Designing a minibinder for a Lokiarchaeota thioredoxin domain

The target is a thioredoxin domain-containing protein from Candidatus Lokiarchaeota.

Target sequence: MVKEITEDELDEYIKTKKIVIADFSAVWCGPCKTLGKILEEKVVPKLENRDDIALVKIDIDKNRGIAEGLQIMSVPTMMFFYKGQRIVFQGENGQNEDRIVGFSPNIDQVIFSLIEQLEKTPEED

Starting binder sequence: QEPVRIPNPAMLVKLRQIARELAAEFEDLSDEELFEEVAREYIRLKGGKVDYERFAENQKPRVLRIIRRVRRRLRRRRQ

Here is the predicted structure of the unmutated complex.
């Protein structure tokens, strides 16, 4: 089950877990609920033996400080951390992005692609 | 400390999906010809916001590796 946490708990997870997957969400957000179902059905079971990976949900209305600090402008938005550092995605045009904005029906594949990249050399696609 | 930089995982998932579909459809294309089709389809799905020449410059070796891996897998399934 994807644990709902506070911004202070997120800071602690970032410091202590190898990989942190943060799902920024809100109770009024229909697509967030759909995303959460995909995470529960397709991601959580495959991570249950990974104590070094945290998959967490942060409610932006209950945690306004971090939502403002990270400039979370819409939900769902997913951010990723590796060994205490924010992960930045290098896009096809050379642009840098540090989050996935909006609902993605393929979020499970995206998450596992990310984990694979972090645990292998960069040349393996 | 500097952030960790990786290729966009959503981009990779999409490129692999396109490569699988087009490789299965166009078995007679060379890897280079298939790269052209994969790139065109990816750019189309991004609404034309991706310049082909910049995409090829930045992504061609990666996409060719994806294509070769996909084609190897397709041959195994048919054997």
């Amino acid at each position: 089950m994807v644990k709902e946490i506070t911004e202070d708990e997120l800071d602690e997870y970032i410091k202590t877990k190898k990989i942190v997957i943060a799902d920024f969400s809100a109770v009024w957000c229909g697509p967030c609920k759909t995303l959460g179902k995909i995470l529960e059905e397709k991601v959580v079971p495959k991570l249950e033996n990974r104590d070094d990976i945290a998959l967490v949900k942060i409610d932006i209305d209950k945690n306004r400080g971090i939502a403002e600090g990270l400039q979370i402008m819409s939900v769902p938005t997913m951010m990723f951390f590796y060994k205490g550092q924010r992960i930045v995605f290098q896009g096809e045009n050379g642009q840098n992005e540090d989050r996935i904005v909006g609902f993605s029906p393929n979020i499970d594949q995206v998450i596992f692609s990310l984990i694979e990249q972090l645990e292998k050399t960069p040349e393996e696609d | 400390q500097e952030p960790v930089r990786i290729p966009n995982p959503a981009m990779l998932v999409k490129l692999r999906q396109i490569a699988r579909e087009l490789a299965a459809e166009f078995e007679d294309l060379s890897d280079e010809e298939l790269f052209e089709e994969v790139a065109r389809e990816y750019i189309r799905l991004k609404g034309g916001k991706v310049d082909y020449e910049r995409f090829a410059e930045n992504q061609k070796p990666r996409v060719l590796r994806i294509i070769r891996r996909v084609r190897r897998r397709l041959r195994r399934r048919r054997q």

All structures and binding effects described here come from a prediction model, not from laboratory measurement.

What happens when the binder receives Pro7Ala, Lys46Arg and Gln59His? Predicted binding is improved, and this design becomes the current lead. In the binder's second helix, Lys46 only grazed the target's Glu92, whereas Arg46 forms a salt bridge with it. His59, in the third helix, keeps glutamine's contact with Glu92 and adds packing on the target's Gln90 and a hydrogen bond to the Gly91 backbone. Loop position 7 retains its backbone hydrogen bond to the target's Gln117. A firmer hold around Glu92 may explain the gain, though no substitution is tested alone.

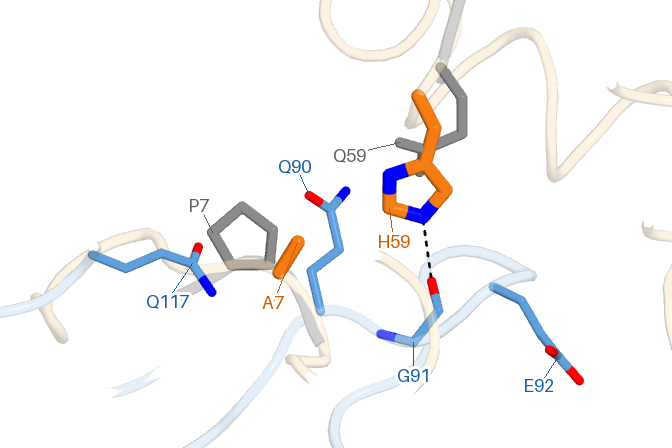
Gln59His and Pro7Ala near the target's Gln90, Gly91, Glu92 and Gln117, with old side chains gray, new ones orange and target residues blue. Throughout, dashed lines are the polar contacts of just the one model drawn; only those that persist from model to model count as bonds in the text.

How do Leu12Thr and Arg54His fare together? They are strongly disfavored by the calculation, so the current lead stays. Leu12, in the binder's first helix, rests against the target's Gln117, which the shorter threonine scarcely reaches. His54, in the third helix, loses arginine's contact with the target's Asn93, and the binder's Asn8 loses its backbone pairing with the target's Gln90. Either substitution could be responsible.

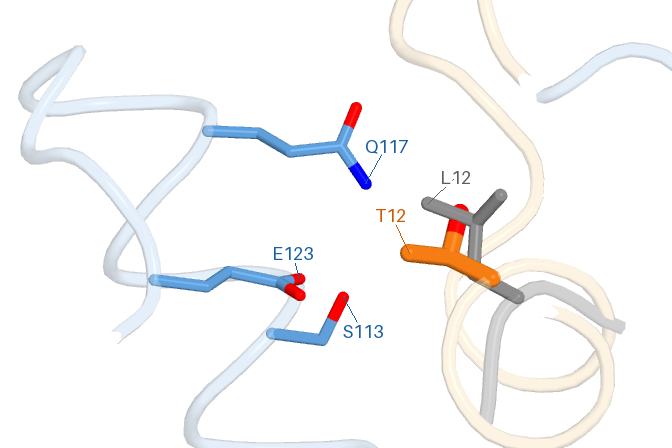
Leu12Thr beside the target's Ser113 and Gln117.

What about Ala7Leu with Arg54Lys? The pair is predicted to be advantageous and is carried forward. Leu7 adds packing against the target's Gln90 while keeping the backbone bond to Gln117. Lys54, long and positive like arginine, still lies against the target's Asn93. Elsewhere, the binder's Arg46 now also packs on Glu92, and its Arg69 meets the target's Asp125. The credit cannot be divided between the two substitutions.

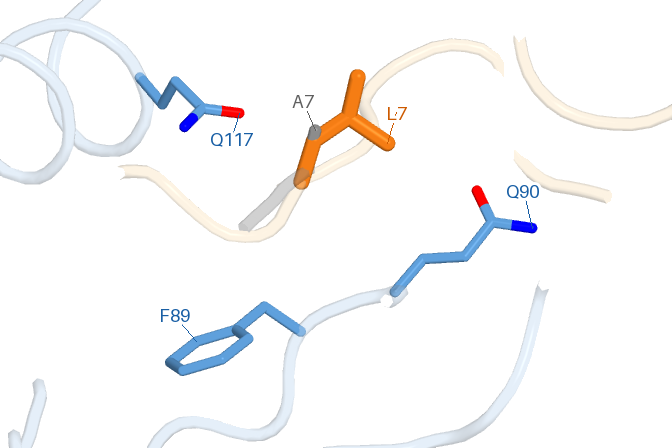
Ala7Leu with the target's Phe89, Gln90 and Gln117.

Does Val4Gly, in the binder's opening loop, make a difference? It is expected to help, and the result becomes the current lead. Neither residue has a stable contact with the target here, but the neighbors gain some: Pro3 settles against the target's Tyr82 and Leu118, and Arg5 hydrogen-bonds to its Gln90. Glycine's flexibility may let the loop fit better.

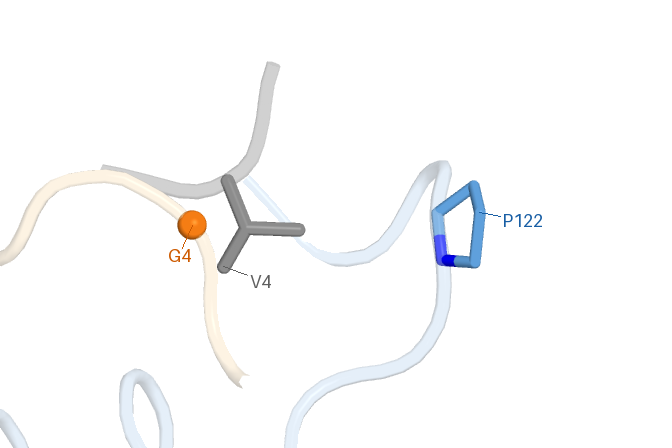
Val4Gly near the target's Pro122.

What does Asn58Tyr do in the binder's third helix? Predicted binding is essentially unchanged, and Asn58 stays. Asparagine hydrogen-bonds to the target's Gln90 and packs against both it and Gly94. Tyrosine gives up the bond but spreads onto Asn93, while the contacts just gained by the binder's Pro3 and Arg5 disappear. The broader packing may offset these losses.

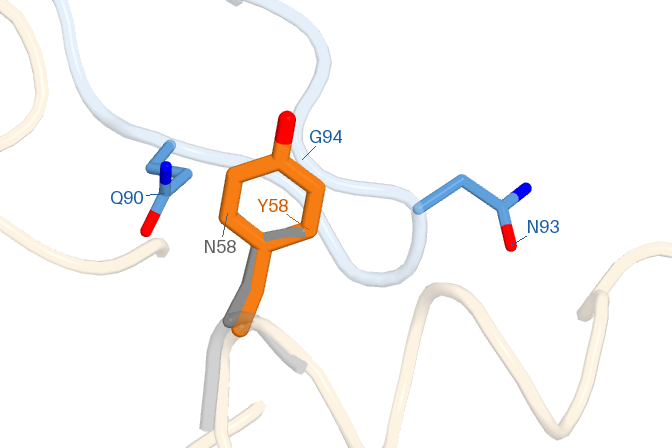
Asn58Tyr with the target's Gln90, Asn93 and Gly94.

How does the binder respond to Leu12Phe? This substitution is predicted to be severely damaging and is dropped. The ring touches the target's Ser113 and Glu116 as well as leucine's partner, Gln117, but the binder's Pro3 leaves Leu118 and its Arg5 leaves Gln90. The extra bulk may disturb how the binder sits, despite the added contacts.

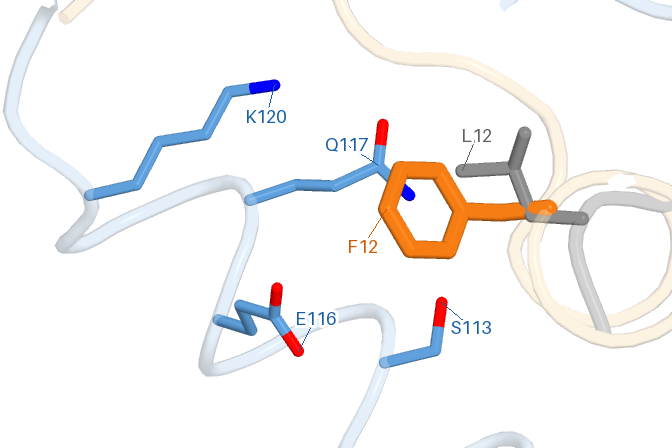
Leu12Phe among the target's Ser113, Glu116, Gln117 and Lys120.

What comes of combining Leu7Ala, Glu21Arg and Asn58Tyr? The set is predicted to be tolerated, without displacing the current lead. Ala7 loses the packing on the target's Gln90 but keeps the backbone bond to Gln117, and Tyr58 again trades a hydrogen bond for wider packing. Position 21, in the first helix, makes no lasting target contact with either charge.

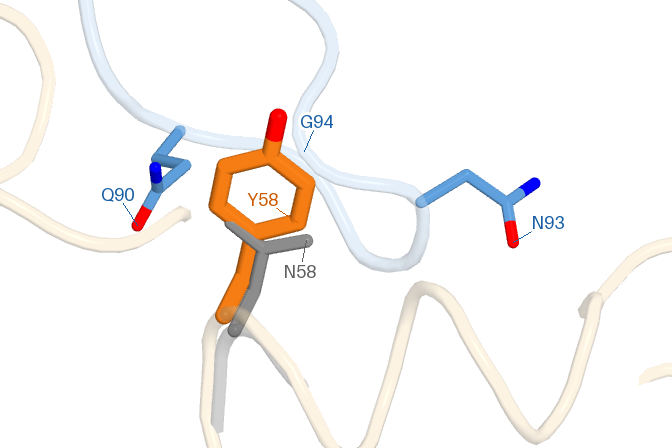
Asn58Tyr beside the target's Gln90, Asn93 and Gly94.

And Val13His with Arg69Tyr? Predicted binding is sharply reduced, so neither is kept. Val13, in the first helix, packs against the target's Gln109 and Val110; histidine hydrogen-bonds to Gln109 but abandons the nonpolar Val110. In the third helix, Tyr69 loses arginine's hold on the target's Glu124 backbone and Asp125. The binder's Arg16 also loses its bond to Ser113. Lost nonpolar packing and lost positive charge beside the target's acidic tail are both plausible causes.

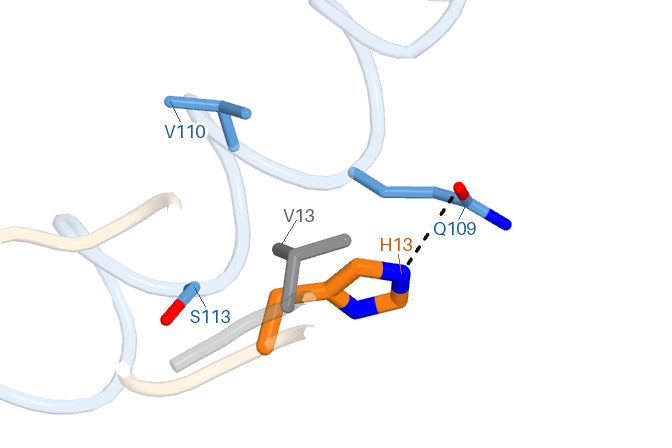
Val13His with the target's Gln109, Val110 and Ser113.

What is the effect of Leu12Ala alone? It is expected to hurt, though less than phenylalanine, and Leu12 remains. The small methyl group only brushes the target's Ser113 and Gln117. With both smaller and larger residues disfavored, this site seems to suit leucine's size and shape.

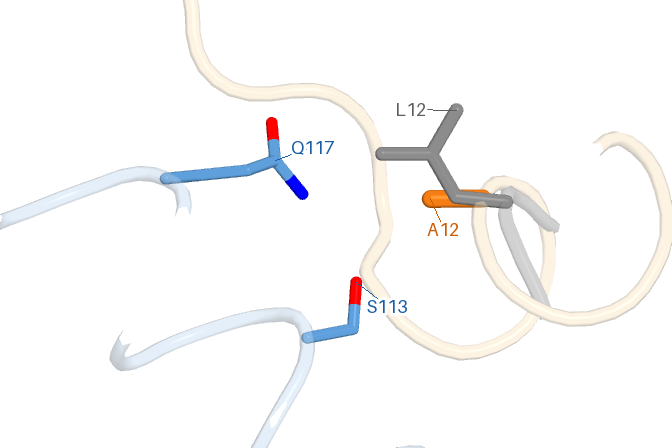
Leu12Ala facing the target's Ser113 and Gln117.

How does the calculation treat Leu7Phe with Arg65Lys? Predicted binding stays about level, and the current lead stands. Phe7 makes the same contacts as leucine with the target's Gln90 and Gln117. Lys65, in the third helix, loses arginine's salt bridge to the target's Asp125, suggesting that this bridge is dispensable.

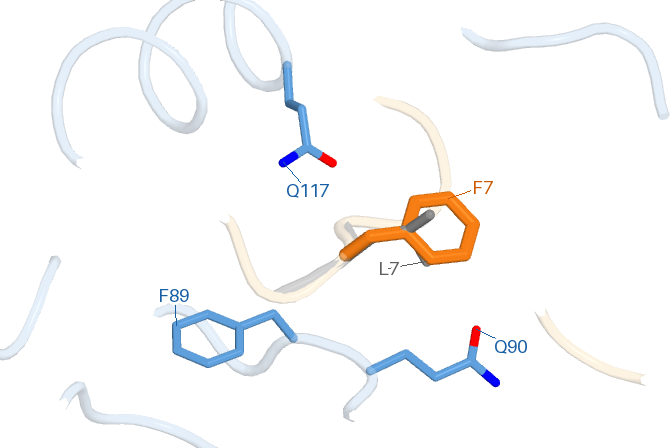
Leu7Phe with the target's Phe89, Gln90 and Gln117.

What if the binder's third helix takes Phe55Trp, Asn58Glu and Arg65Phe? The combination is heavily disfavored by the calculation and set aside. Trp55 still packs on the target's Glu92. Glu58 keeps a hydrogen bond to Gln90 but loses the packing there and on Gly94, while Phe65 cannot form the salt bridge to Asp125. That bridge was lost harmlessly in the previous round, so bulkier rings or a new negative charge near an acidic surface seem likelier causes, though none is isolated.

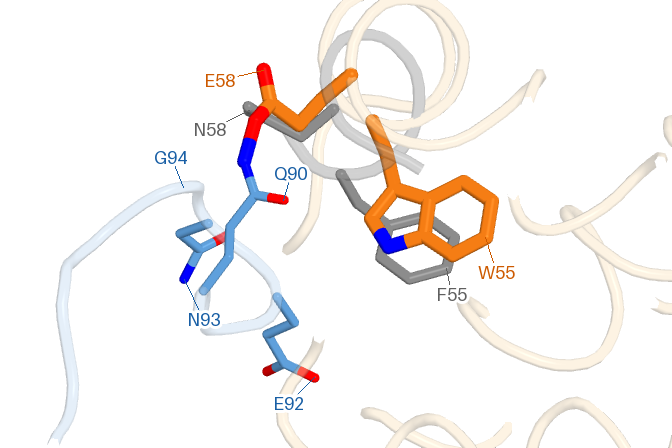
Asn58Glu and Phe55Trp near the target's Gln90, Glu92, Asn93 and Gly94.

Do Glu2Leu and Leu7Ala alter the picture? Together they are predicted to be tolerated, with no gain to carry forward. Leu2 gives the binder's opening loop a nonpolar contact with the target's Tyr82, where glutamate had no steady partner. Ala7 again gives up packing on Gln90 and keeps its backbone bond to Gln117. The effects may be small or may cancel.

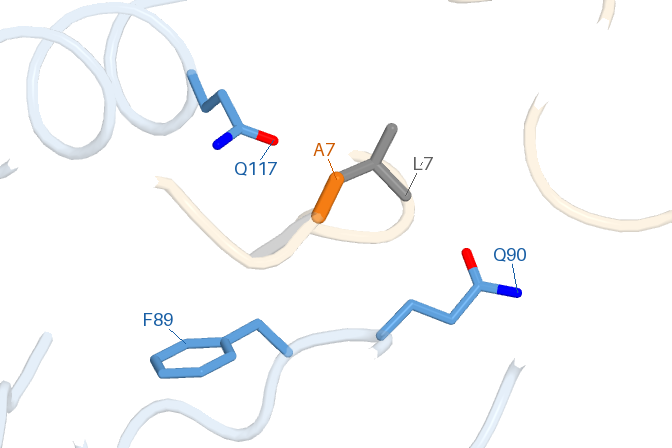
Leu7Ala beside the target's Phe89, Gln90 and Gln117.

What follows from Asn8Tyr with Leu12Tyr? They are predicted to be highly damaging and are discarded. The model no longer places the binder with confidence, so the new contacts are unknown. In the current lead, Asn8 sits just before the first helix, packing on the target's Phe89, pairing backbones with Gln90 and hydrogen-bonding to Glu97. Tyrosine may not fit there, although a ring at position 12 was already very costly alone.

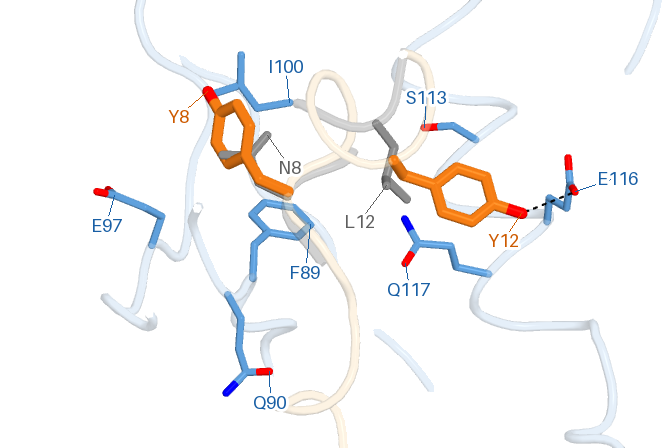
Asn8Tyr and Leu12Tyr with the target's Phe89, Gln90, Glu97, Ser113 and Gln117.

Where do Leu7Lys and Lys54Trp take the design? Predicted binding is reduced, and the current lead holds. Lys7 adds a hydrogen bond to the target's Gln90, and Trp54 covers Glu92 and Gly94 as well as Asn93. These added contacts do not explain the decline. Removing a positive charge near Glu92 might, but the round cannot separate the substitutions.

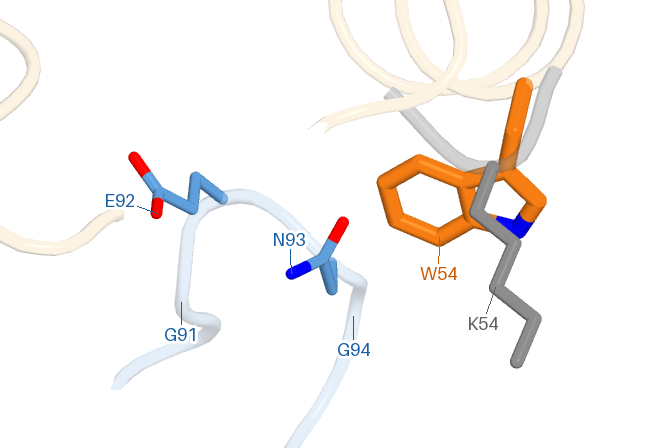
Lys54Trp near the target's Gly91, Glu92, Asn93 and Gly94.

What do Leu7Val and Val50Ala bring? They leave predicted binding much as it was and are not adopted. Val7 loses the packing on the target's Gln90 yet preserves the backbone bond to Gln117. Ala50, in the loop before the third helix, still touches the target's Glu92, so a small side chain appears sufficient there.

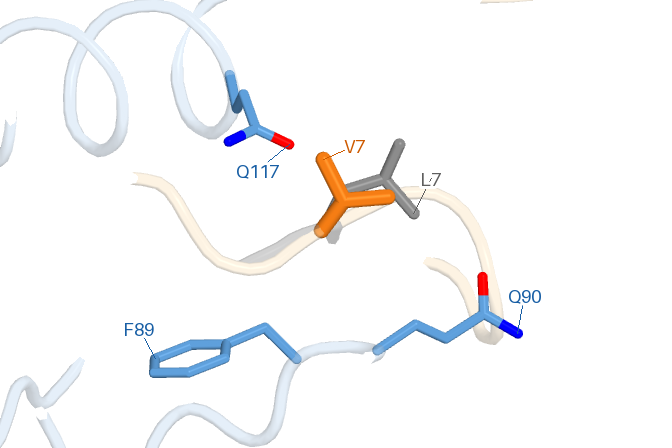
Leu7Val with the target's Phe89, Gln90 and Gln117.

How does Ala10Trp play out in the binder's first helix? It is predicted to be tolerated, and Ala10 is retained. Both residues pack on the target's Val110. The large ring finds no additional partner, which suggests spare room but little to gain from filling it.

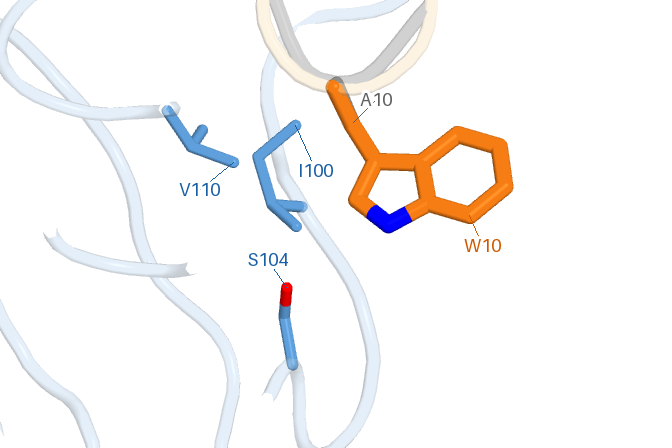
Ala10Trp near the target's Ile100, Ser104 and Val110.

What results from Leu7Ala, Gln17Glu and Asn58Tyr? Predicted binding shows no clear change, so the current lead remains. Ala7 and Tyr58 behave as before. In the first helix, Gln17 had no stable target contact, and glutamate only skims the target's Asn106 and Gln109, so this position appears peripheral.

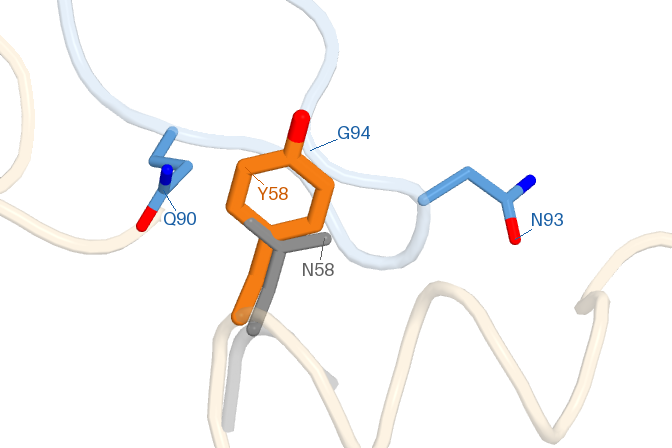
Asn58Tyr against the target's Gln90, Asn93 and Gly94.

The best design overall is the one from the fourth round. It differs from the start by Val4Gly, Pro7Leu, Lys46Arg, Arg54Lys and Gln59His, and its predicted binding is greatly improved, with a confidently modelled interface.

Final binder sequence: QEPGRILNPAMLVKLRQIARELAAEFEDLSDEELFEEVAREYIRLRGGKVDYEKFAENHKPRVLRIIRRVRRRLRRRRQ

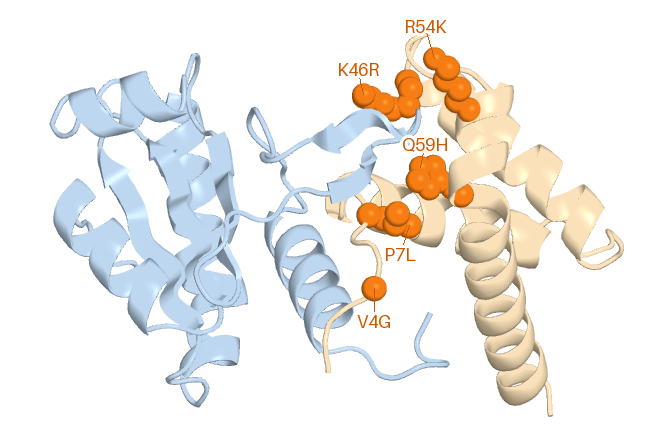
The final complex, with the target pale blue, the binder pale orange and side chains that differ from the start as orange spheres.

Against this target, the predictions favor a binder that grips the stretch from Phe89 to Gly94 and the helix from Gln109 to Leu118. The binder's Ile6 and Asn8 pair backbones with the target's Gln90, its Pro9 packs among nonpolar residues, and glycine is preferred to valine at position 4. Along the target helix, the favored binder residues are medium-sized and aliphatic: Leu12, which has the clearest evidence, and probably Val13. Around the target's Glu92 and Asn93, the favored set is the binder's Tyr42, Arg46, Lys54, Phe55 and His59, mixing positive charge, hydrogen bonding and ring packing. Binder arginines at 16, 62, 65 and 69 meet the target's acidic tail, though the one at 65 appears replaceable by lysine.

Binder position 7 accepts varied side chains, probably because its bond to Gln117 uses the backbone, and position 10 takes alanine or tryptophan. The predictions argue against shrinking Leu12 or replacing it with a ring. Less certainly, since these changes came in combinations, they discourage tyrosine at 8, histidine at 13, tryptophan at 55, glutamate at 58 and loss of positive charge at 54 or 69.